Side-chain replacements in a minibinder against IcmL

Our target was the type IV secretion protein IcmL from Legionella.

Target sequence: MKSLIKNLLFIVVFSINSSALYAANGNTRVIQWAQQTLMETLSVSYTSKPQDFVTVRKNYSLNAWSGITGFLGGNMQSIREKQLTLHPVLLPDTQILSTGLYSGMSYWIIRQSVAIDELNTKLTFTLTILGRSGAAGSPYIVQSLNILLNAL

Starting binder sequence: MSDFTFEDLGEFTEYRPELNPPNPTPETLEEAIKESEKLYKYYKEEYEKLKAKGDASPEFIKYLKELLDFIELTIYDDKILKKKYEEKAAKQ

The two are predicted to dock like this:
Amino acid sequence: MKSLIKNLLFIVVFSINSSALYAANGNTRVIQWAQQTLMETLSVSYTSKPQDFVTVRKNYSLNAWSGITGFLGGNMQSIREKQLTLHPVLLPDTQILSTGLYSGMSYWIIRQSVAIDELNTKLTFTLTILGRSGAAGSPYIVQSLNILLNAL
Amino acid sequence: MSDFTFEDLGEFTEYRPELNPPNPTPETLEEAIKESEKLYKYYKEEYEKLKAKGDASPEFIKYLKELLDFIELTIYDDKILKKKYEEKAAKQ
């Protein structure tokens, strides 16, 4: 059925056995996808290499990718010098600010904060996510993003 | 395993909001496509130079190829998006 690695992400989905299935292409799926995408991107360590991100970057447009990696690039010297391994934590503030259709293409504007204790930073993301059709990439794409930084 | 860094690639560079505005138009998407095509040309030329010279690591060459594929995917997605916004505009 599912890999053991995904059991933590989908325990809530299977434990509700009913109403979540009706929302399968709804807000729950895109929120979980966005959260997983952010966690995969932000789990950076001093040993991380560019090739470690080739798969997750396919979840982003070029612009959105440069935005989130621009943040990481500003911290990579500190991460390497201090030999940090980041442990991002999703905050329980997930919010869909807007959703709808543009010419039959679904979109979501999602707010999600992530705390990174190693950087003493809270990141509040505003993600513009589009539904995706076609052969390449994931079922969604982060088309653009904005990041607000706060100290912890 | 790798002999190159994020800084060597410029991968973690400045955010360029002009490429993907939150509420895009066919015009701003066309601009984003043109900028992405410029980046593709730049990295394609770099990739070809390094392949011809023969002194770059196979891992770095592979990474540049994957970066070119990523830029192509973005251009493809942006063209689809532009077409959908053109369809929306035609319904006014």
């Amino acid at each position: 059925m599912k890999s053991l690695i995904k059991n933590l992400l989908f325990i809530v989905v299977f434990s509700i056995n009913s109403s979540a299935l009706y929302a399968a292409n709804g807000n729950t799926r895109v929120i979980q996808w966005a959260q997983q995408t952010l966690m995969e991107t932000l789990s950076v360590s001093y040993t991380s290499k560019p090739q470690d991100f080739v798969t997750v970057r396919k979840n982003y447009s070029l612009n959105a990718w440069s935005g989130i990696t621009g943040f990481l690039g500003g911290n990579m010297q500190s991460i390497r010098e201090k030999q940090l391994t980041l442990h991002p934590v999703l905050l329980p503030d997930t919010q869909i600010l807007s959703t709808g259709l543009y010419s039959g293409m679904s979109y979501w504007i999602i707010r999600q904060s992530v705390a990174i204790d190693e950087l003493n930073t809270k990141l509040t993301f505003t993600l513009t996510i589009l539904g995706r059709s076609g052969a390449a990439g994931s079922p969604y794409i982060v088309q653009s993003l904005n990041i607000l930084l706060n100290a912890l | 395993m790798s002999d190159f860094t994020f800084e060597d690639l410029g991968e973690f560079t400045e955010y360029r909001p002009e490429l993907n505005p939150p509420n895009p138009t066919p015009e701003t998407l066309e601009e984003a496509i043109k900028e992405s095509e410029k980046l593709y040309k730049y990295y394609k030329e770099e990739y070809e130079k390094l392949k011809a010279k023969g002194d770059a690591s196979p891992e770095f060459i592979k990474y540049l190829k994957e970066l070119l594929d990523f830029i192509e995917l973005t251009i493809y997605d942006d063209k689809i998006l532009k077409k959908k916004y053109e369809e929306k505009a035609a319904k006014q």

Every structure and every effect on binding here was predicted by computer, not measured.

The first candidate, carrying the binder replacements F6L and Y15F, weakened predicted binding. In the starting binder, F6 lay against target residues S48, K49, P50, F53 and M76, while Y15 hydrogen-bonded to the backbone of the target's L145. The variant could not be placed reliably, but a smaller side chain at 6 or the missing hydroxyl at 15 could have been responsible. The starting design remained the incumbent, our best so far.

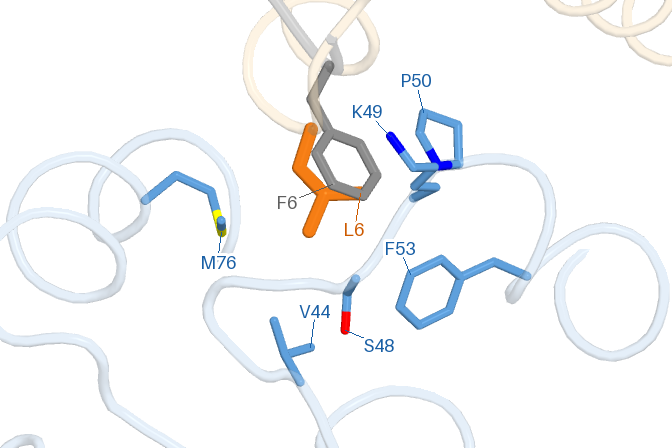
F6L beside target residues K49, P50, F53 and M76, with the old side chain gray, the new one orange and the target's residues blue. The close-ups each come from a single predicted structure, whose polar contacts are dashed; only those that persist from model to model count as bonds in the text.

For F12Y with L39K, the computed result was a gain over the incumbent. In the binder's first helix, F12 had rested on the target's W65, T69 and L72, whereas tyrosine only grazed the surface. In its second helix, K39 made a hydrogen bond to target S66, something leucine's side chain could not do. Binder loop residues N20 and P21 also gained hydrogen bonds, although binder D77 lost its salt bridge to target R132. The new polar contacts may have outweighed the losses, and both replacements were carried forward.

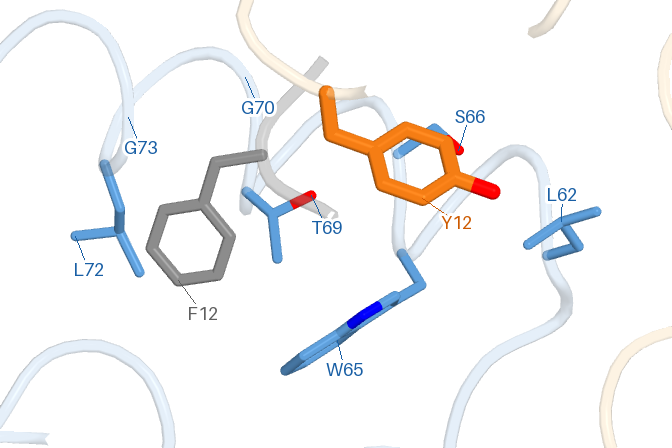
F12Y among target residues W65, S66, T69 and L72.

Under F4S and L67E, predicted affinity fell sharply. Binder F4 had covered the target's P50 and Q51, and binder L67 had just reached target R57. No dependable pose emerged, so we could only infer that serine gave up useful packing, or that a charge was unwelcome at 67.

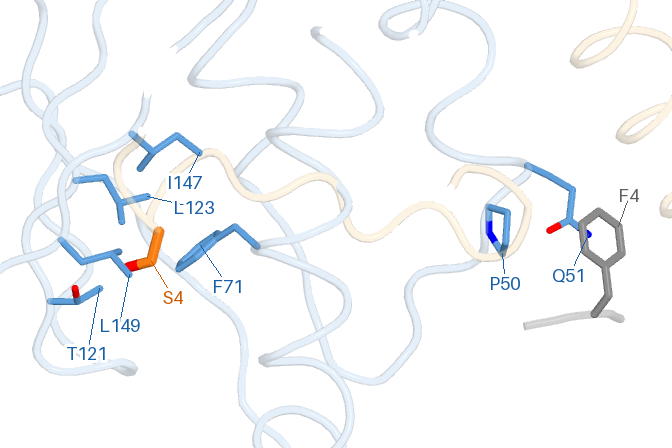
F4S near target residues P50 and Q51, with the variant laid onto the earlier pose.

E14H with Y85R was worth a look, because it greatly impaired modelled binding. Binder E14 had no lasting target contact, while Y85, in the third helix, leaned on the target's Y102. Arginine may have been a poor partner for that ring, but the variant's placement was uncertain and either replacement could have mattered.

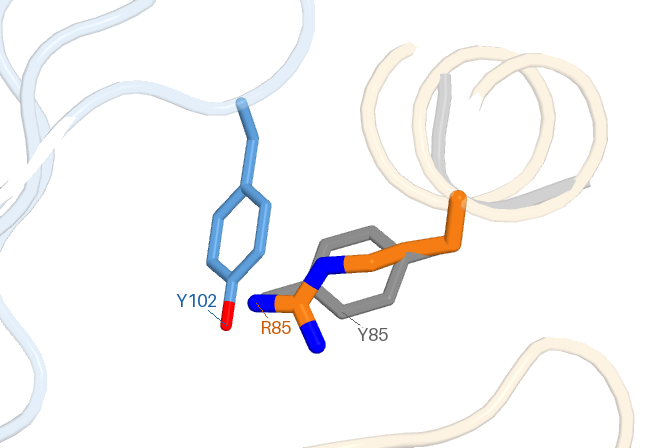
Y85R beside target Y102, with the variant laid onto the earlier pose.

Next came E14S with F70Y, predicted to be much looser than the incumbent. Binder F70 had nestled among the target's R57, Y60, S61, L62 and W65. An added hydroxyl might have been hard to accommodate there, though no trustworthy pose showed this, and the loss of binder E14 again clouded the interpretation.

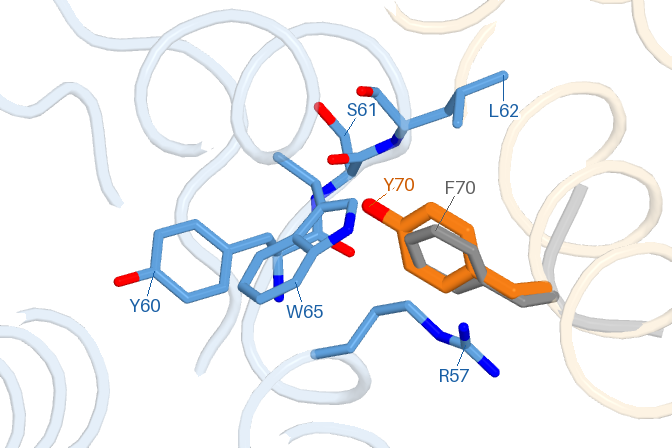
F70Y among target residues R57, Y60, S61, L62 and W65, superimposed on the earlier pose.

Y12F with A32L left predicted binding essentially unchanged. The restored phenylalanine met target T69, the leucine settled on target N63, and binder D77 regained its salt bridge. Meanwhile, binder N20 lost its hydrogen bonds to the target backbone at N63 and A64. These changes perhaps cancelled out, and the incumbent stayed.

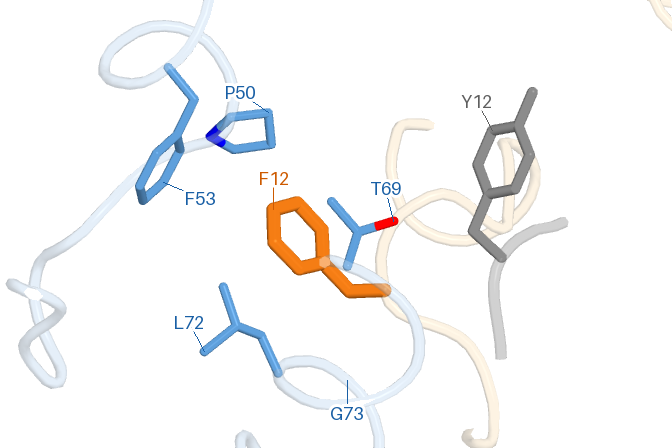
Y12F near target residues T69, L72 and G73, with the old binder laid onto the new pose.

For the P22L and D78T candidate, the calculation returned a large loss in binding. Binder P22 had sat on target T126, its backbone hydrogen-bonded to target T128, and binder D78 had hydrogen-bonded to target Q143. With no reliable new pose, a floppier loop and the loss of aspartate's bond were both plausible causes.

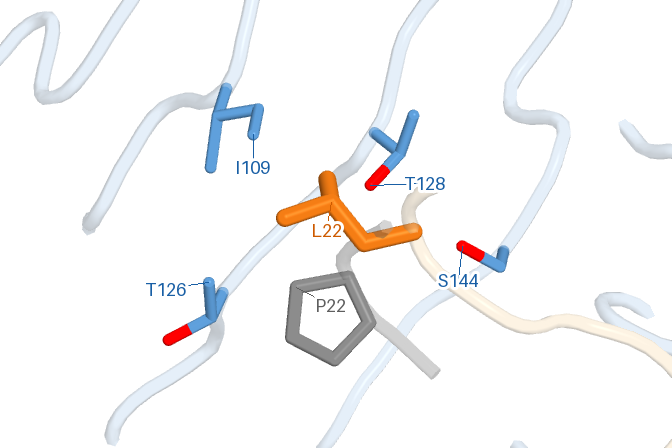
P22L beside target residues I109, T126, T128 and S144.

Under Y12F and L73Q, predicted affinity rose substantially, and this candidate became the incumbent. The contacts did not explain it: binder F12 merely brushed target W65, and binder position 73 had no steady target contact before or after. Since Y12F had brought no gain alongside A32L, glutamine may have helped indirectly, but it was never tested alone.

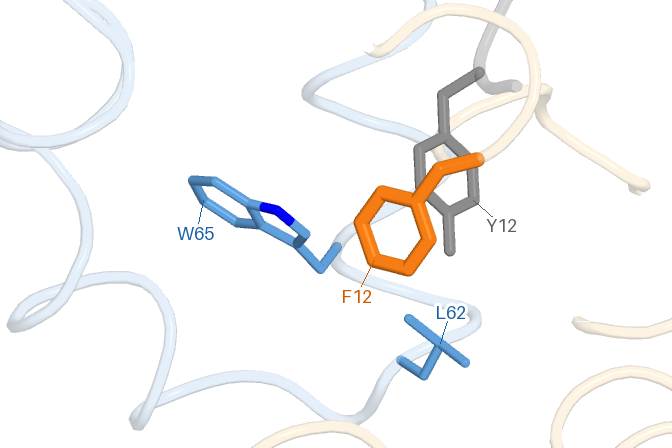
Y12F near target residues L62 and W65, with the old binder laid onto the new pose.

T13V with P22L deserved attention because it severely impaired computed binding. Binder position 13 touched the target only lightly either way. Leucine at 22 kept the contacts with target T126 and T128 but lost target I109, and packing by binder F4, L9 and N20 thinned. Both candidates lacking this proline thus fared badly, suggesting that its rigid ring helped shape the loop.

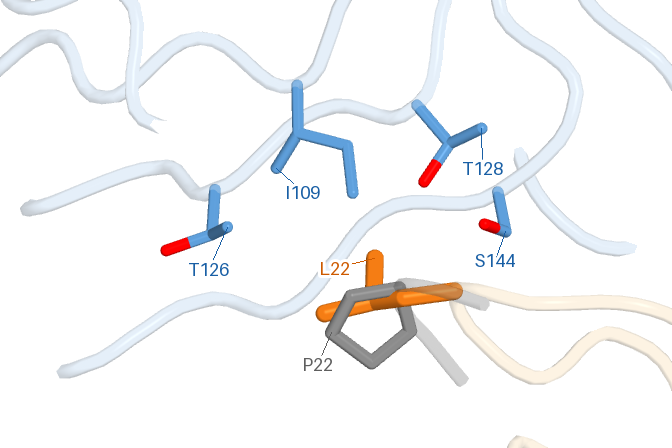
P22L with target residues I109, T126, T128 and S144.

Then came Y63F with T74V, expected to bind far more loosely than the incumbent. Each removed a hydroxyl from the binder's third helix, where Y63 had hydrogen-bonded to target R57 and T74 to the backbone of target L62. The variant found no convincing pose, but its side chains were similar in shape to the old ones, so one or both bonds probably mattered.

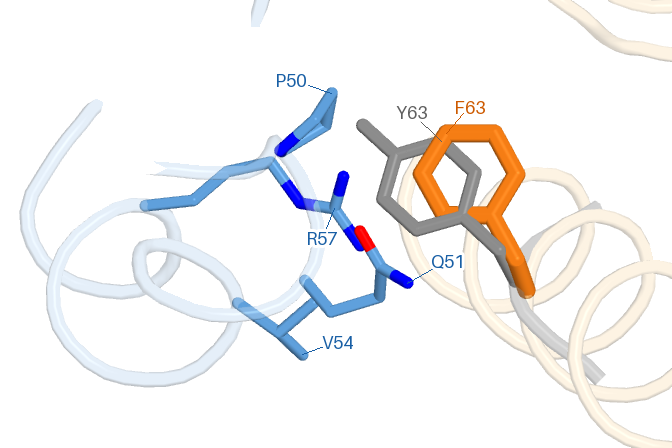
Y63F beside target residues P50, Q51, V54 and R57, superimposed on the earlier pose.

F4Y with F6W left modelled binding about where it was. Tyrosine held on to target P50 but let go of Q51. Tryptophan kept the target's P50, F53 and M76 while trading K49 for T69, and binder Y15 gained a hydrogen bond to the backbone of target I147. This patch apparently tolerated larger aromatics without rewarding them, and neither was kept.

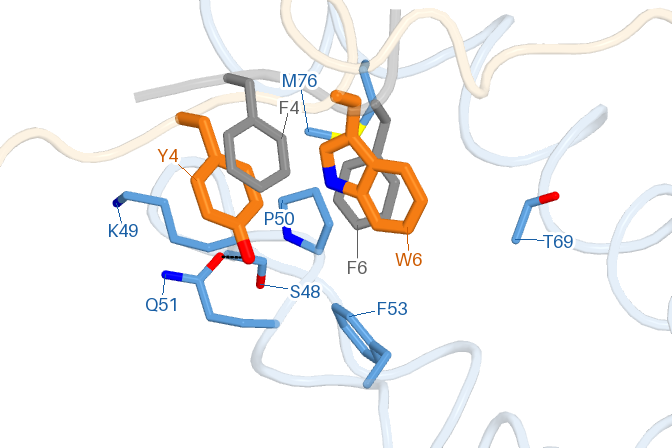
F6W and F4Y against target residues P50, Q51, F53, T69 and M76.

For L19W with N23L, the predicted result was a loss relative to the incumbent. Both binder loop positions gained contacts, W19 with target N146 and L23 with target Y102 and Y107. However, the binder shifted, and its F4 and L9 came away from target P50. Better local packing seemed to have come at a price elsewhere.

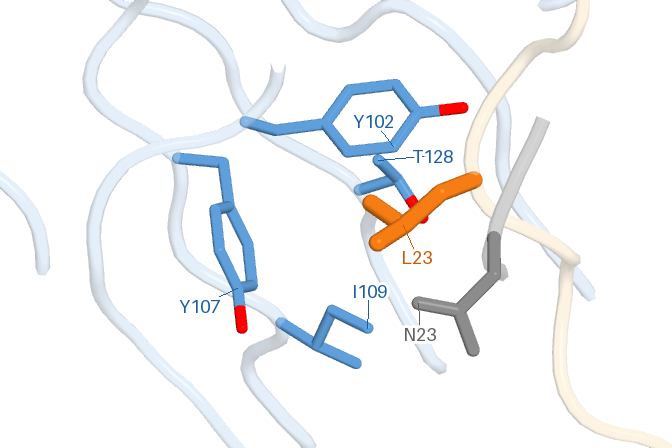
N23L near target residues Y102, Y107, I109 and T128.

Under E7Q and E59H, computed affinity dropped steeply. Binder E7 had formed a salt bridge with target R80, which the neutral glutamine scarcely touched. Binder position 59 lost only a glancing contact with target Q51, and binder N20 slipped off target L145. The missing charge pair was the likeliest cause, though it was not isolated.

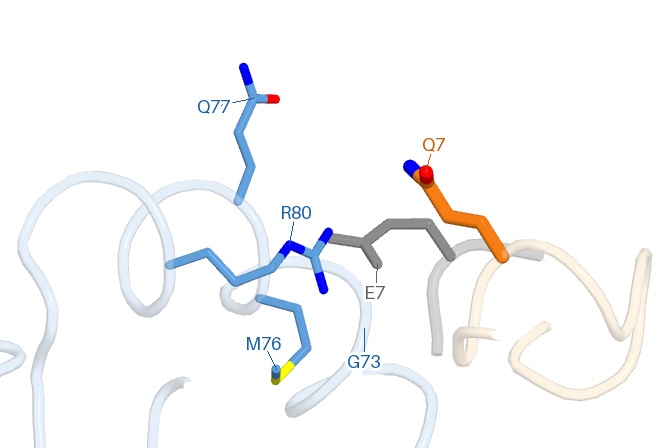
E7Q beside target residues M76, Q77 and R80.

F12M with Y85L merited a look, because it improved predicted binding. The flexible methionine fitted against target W65, while its backbone hydrogen-bonded to target S66 and T69. Leucine at 85 preserved the contact with target Y102, which binder L81 now joined at the expense of target M105. Apparently neither position needed a ring, and both replacements passed into the new incumbent.

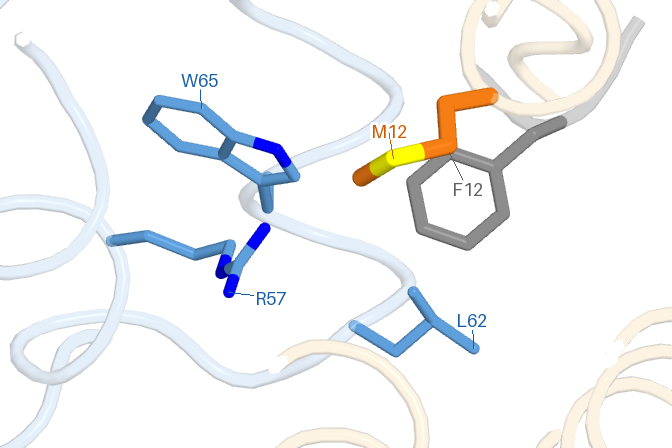
F12M near target residues R57, L62 and W65.

F70L with T74S was predicted to be far looser than that incumbent. Leucine no longer reached the target's Y60 and S61. Serine kept the hydrogen bond to the backbone of target L62 but also lost target S61, and binder N20 gave up bonds to target A64 and L145. The smaller side chains probably left this part of the interface underfilled.

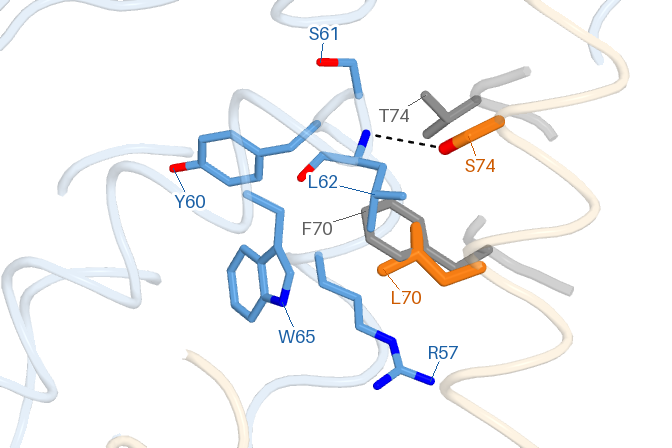
F70L and T74S among target residues R57, Y60, S61, L62 and W65.

T13F with F70W left expected binding roughly unchanged. Binder F13 lay on target W65 and S66, and binder W70 added hydrogen bonding to the target backbone at R57 and Y60. But binder F4 lost its hold on target P50 and Q51, possibly offsetting those gains, and the incumbent stood.

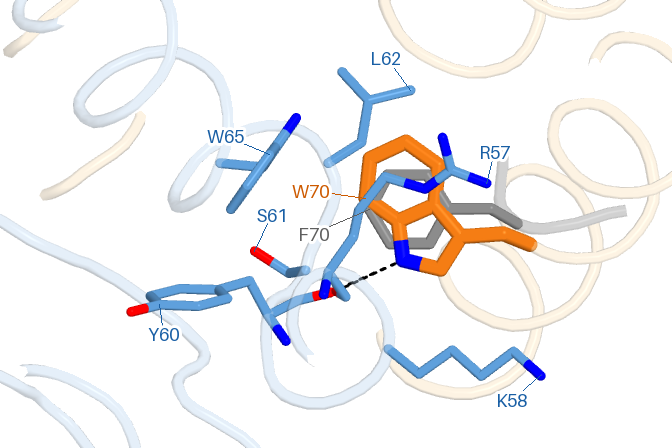
F70W among target residues R57, K58, Y60, L62 and W65.

The best design overall was therefore the candidate that added F12M and Y85L to the retained L39K and L73Q. It was predicted to bind far better than the start, with a confidently modelled interface.

Final binder sequence: MSDFTFEDLGEMTEYRPELNPPNPTPETLEEAIKESEKKYKYYKEEYEKLKAKGDASPEFIKYLKELLDFIEQTIYDDKILKKKLEEKAAKQ

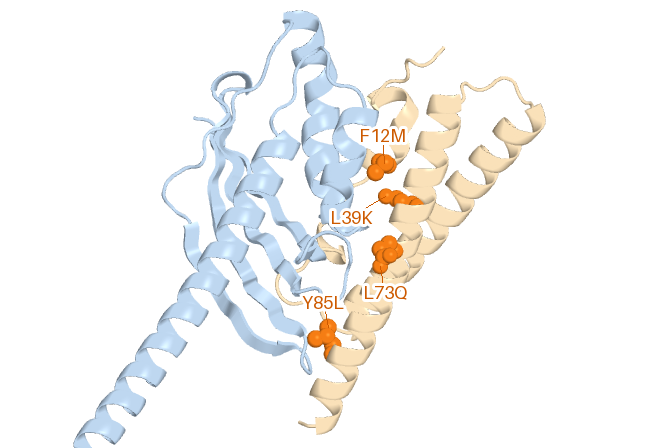
The whole final complex, with the target pale blue, the binder pale orange and side chains that differ from the start as orange spheres.

So what did IcmL want from a binder? With the caution that replacements always came in pairs, the predictions favored aromatics at binder positions 4 and 6, around target P50, and an acidic residue at 7, facing target R80. Along the binder's third helix they favored tyrosine at 63 for target R57, phenylalanine or tryptophan at 70 beside target L62 and W65, and threonine at 74, offering both a hydroxyl and a methyl group. In the binder's loop they favored proline at 22, with Y15 and N20 bonding to the target backbone. The best combination also had methionine at binder position 12, lysine at 39, glutamine at 73 and leucine at 85.

The predictions went against candidates that shrank binder residues 4, 6 or 70, neutralized 7, removed the proline at 22, or stripped the hydroxyls from 63 and 74. Tyrosine at 70 and arginine at 85 also fared badly, each alongside a replacement of binder E14. Added bulk brought no predicted benefit when the binder's F4 lost its grip on the target's P50.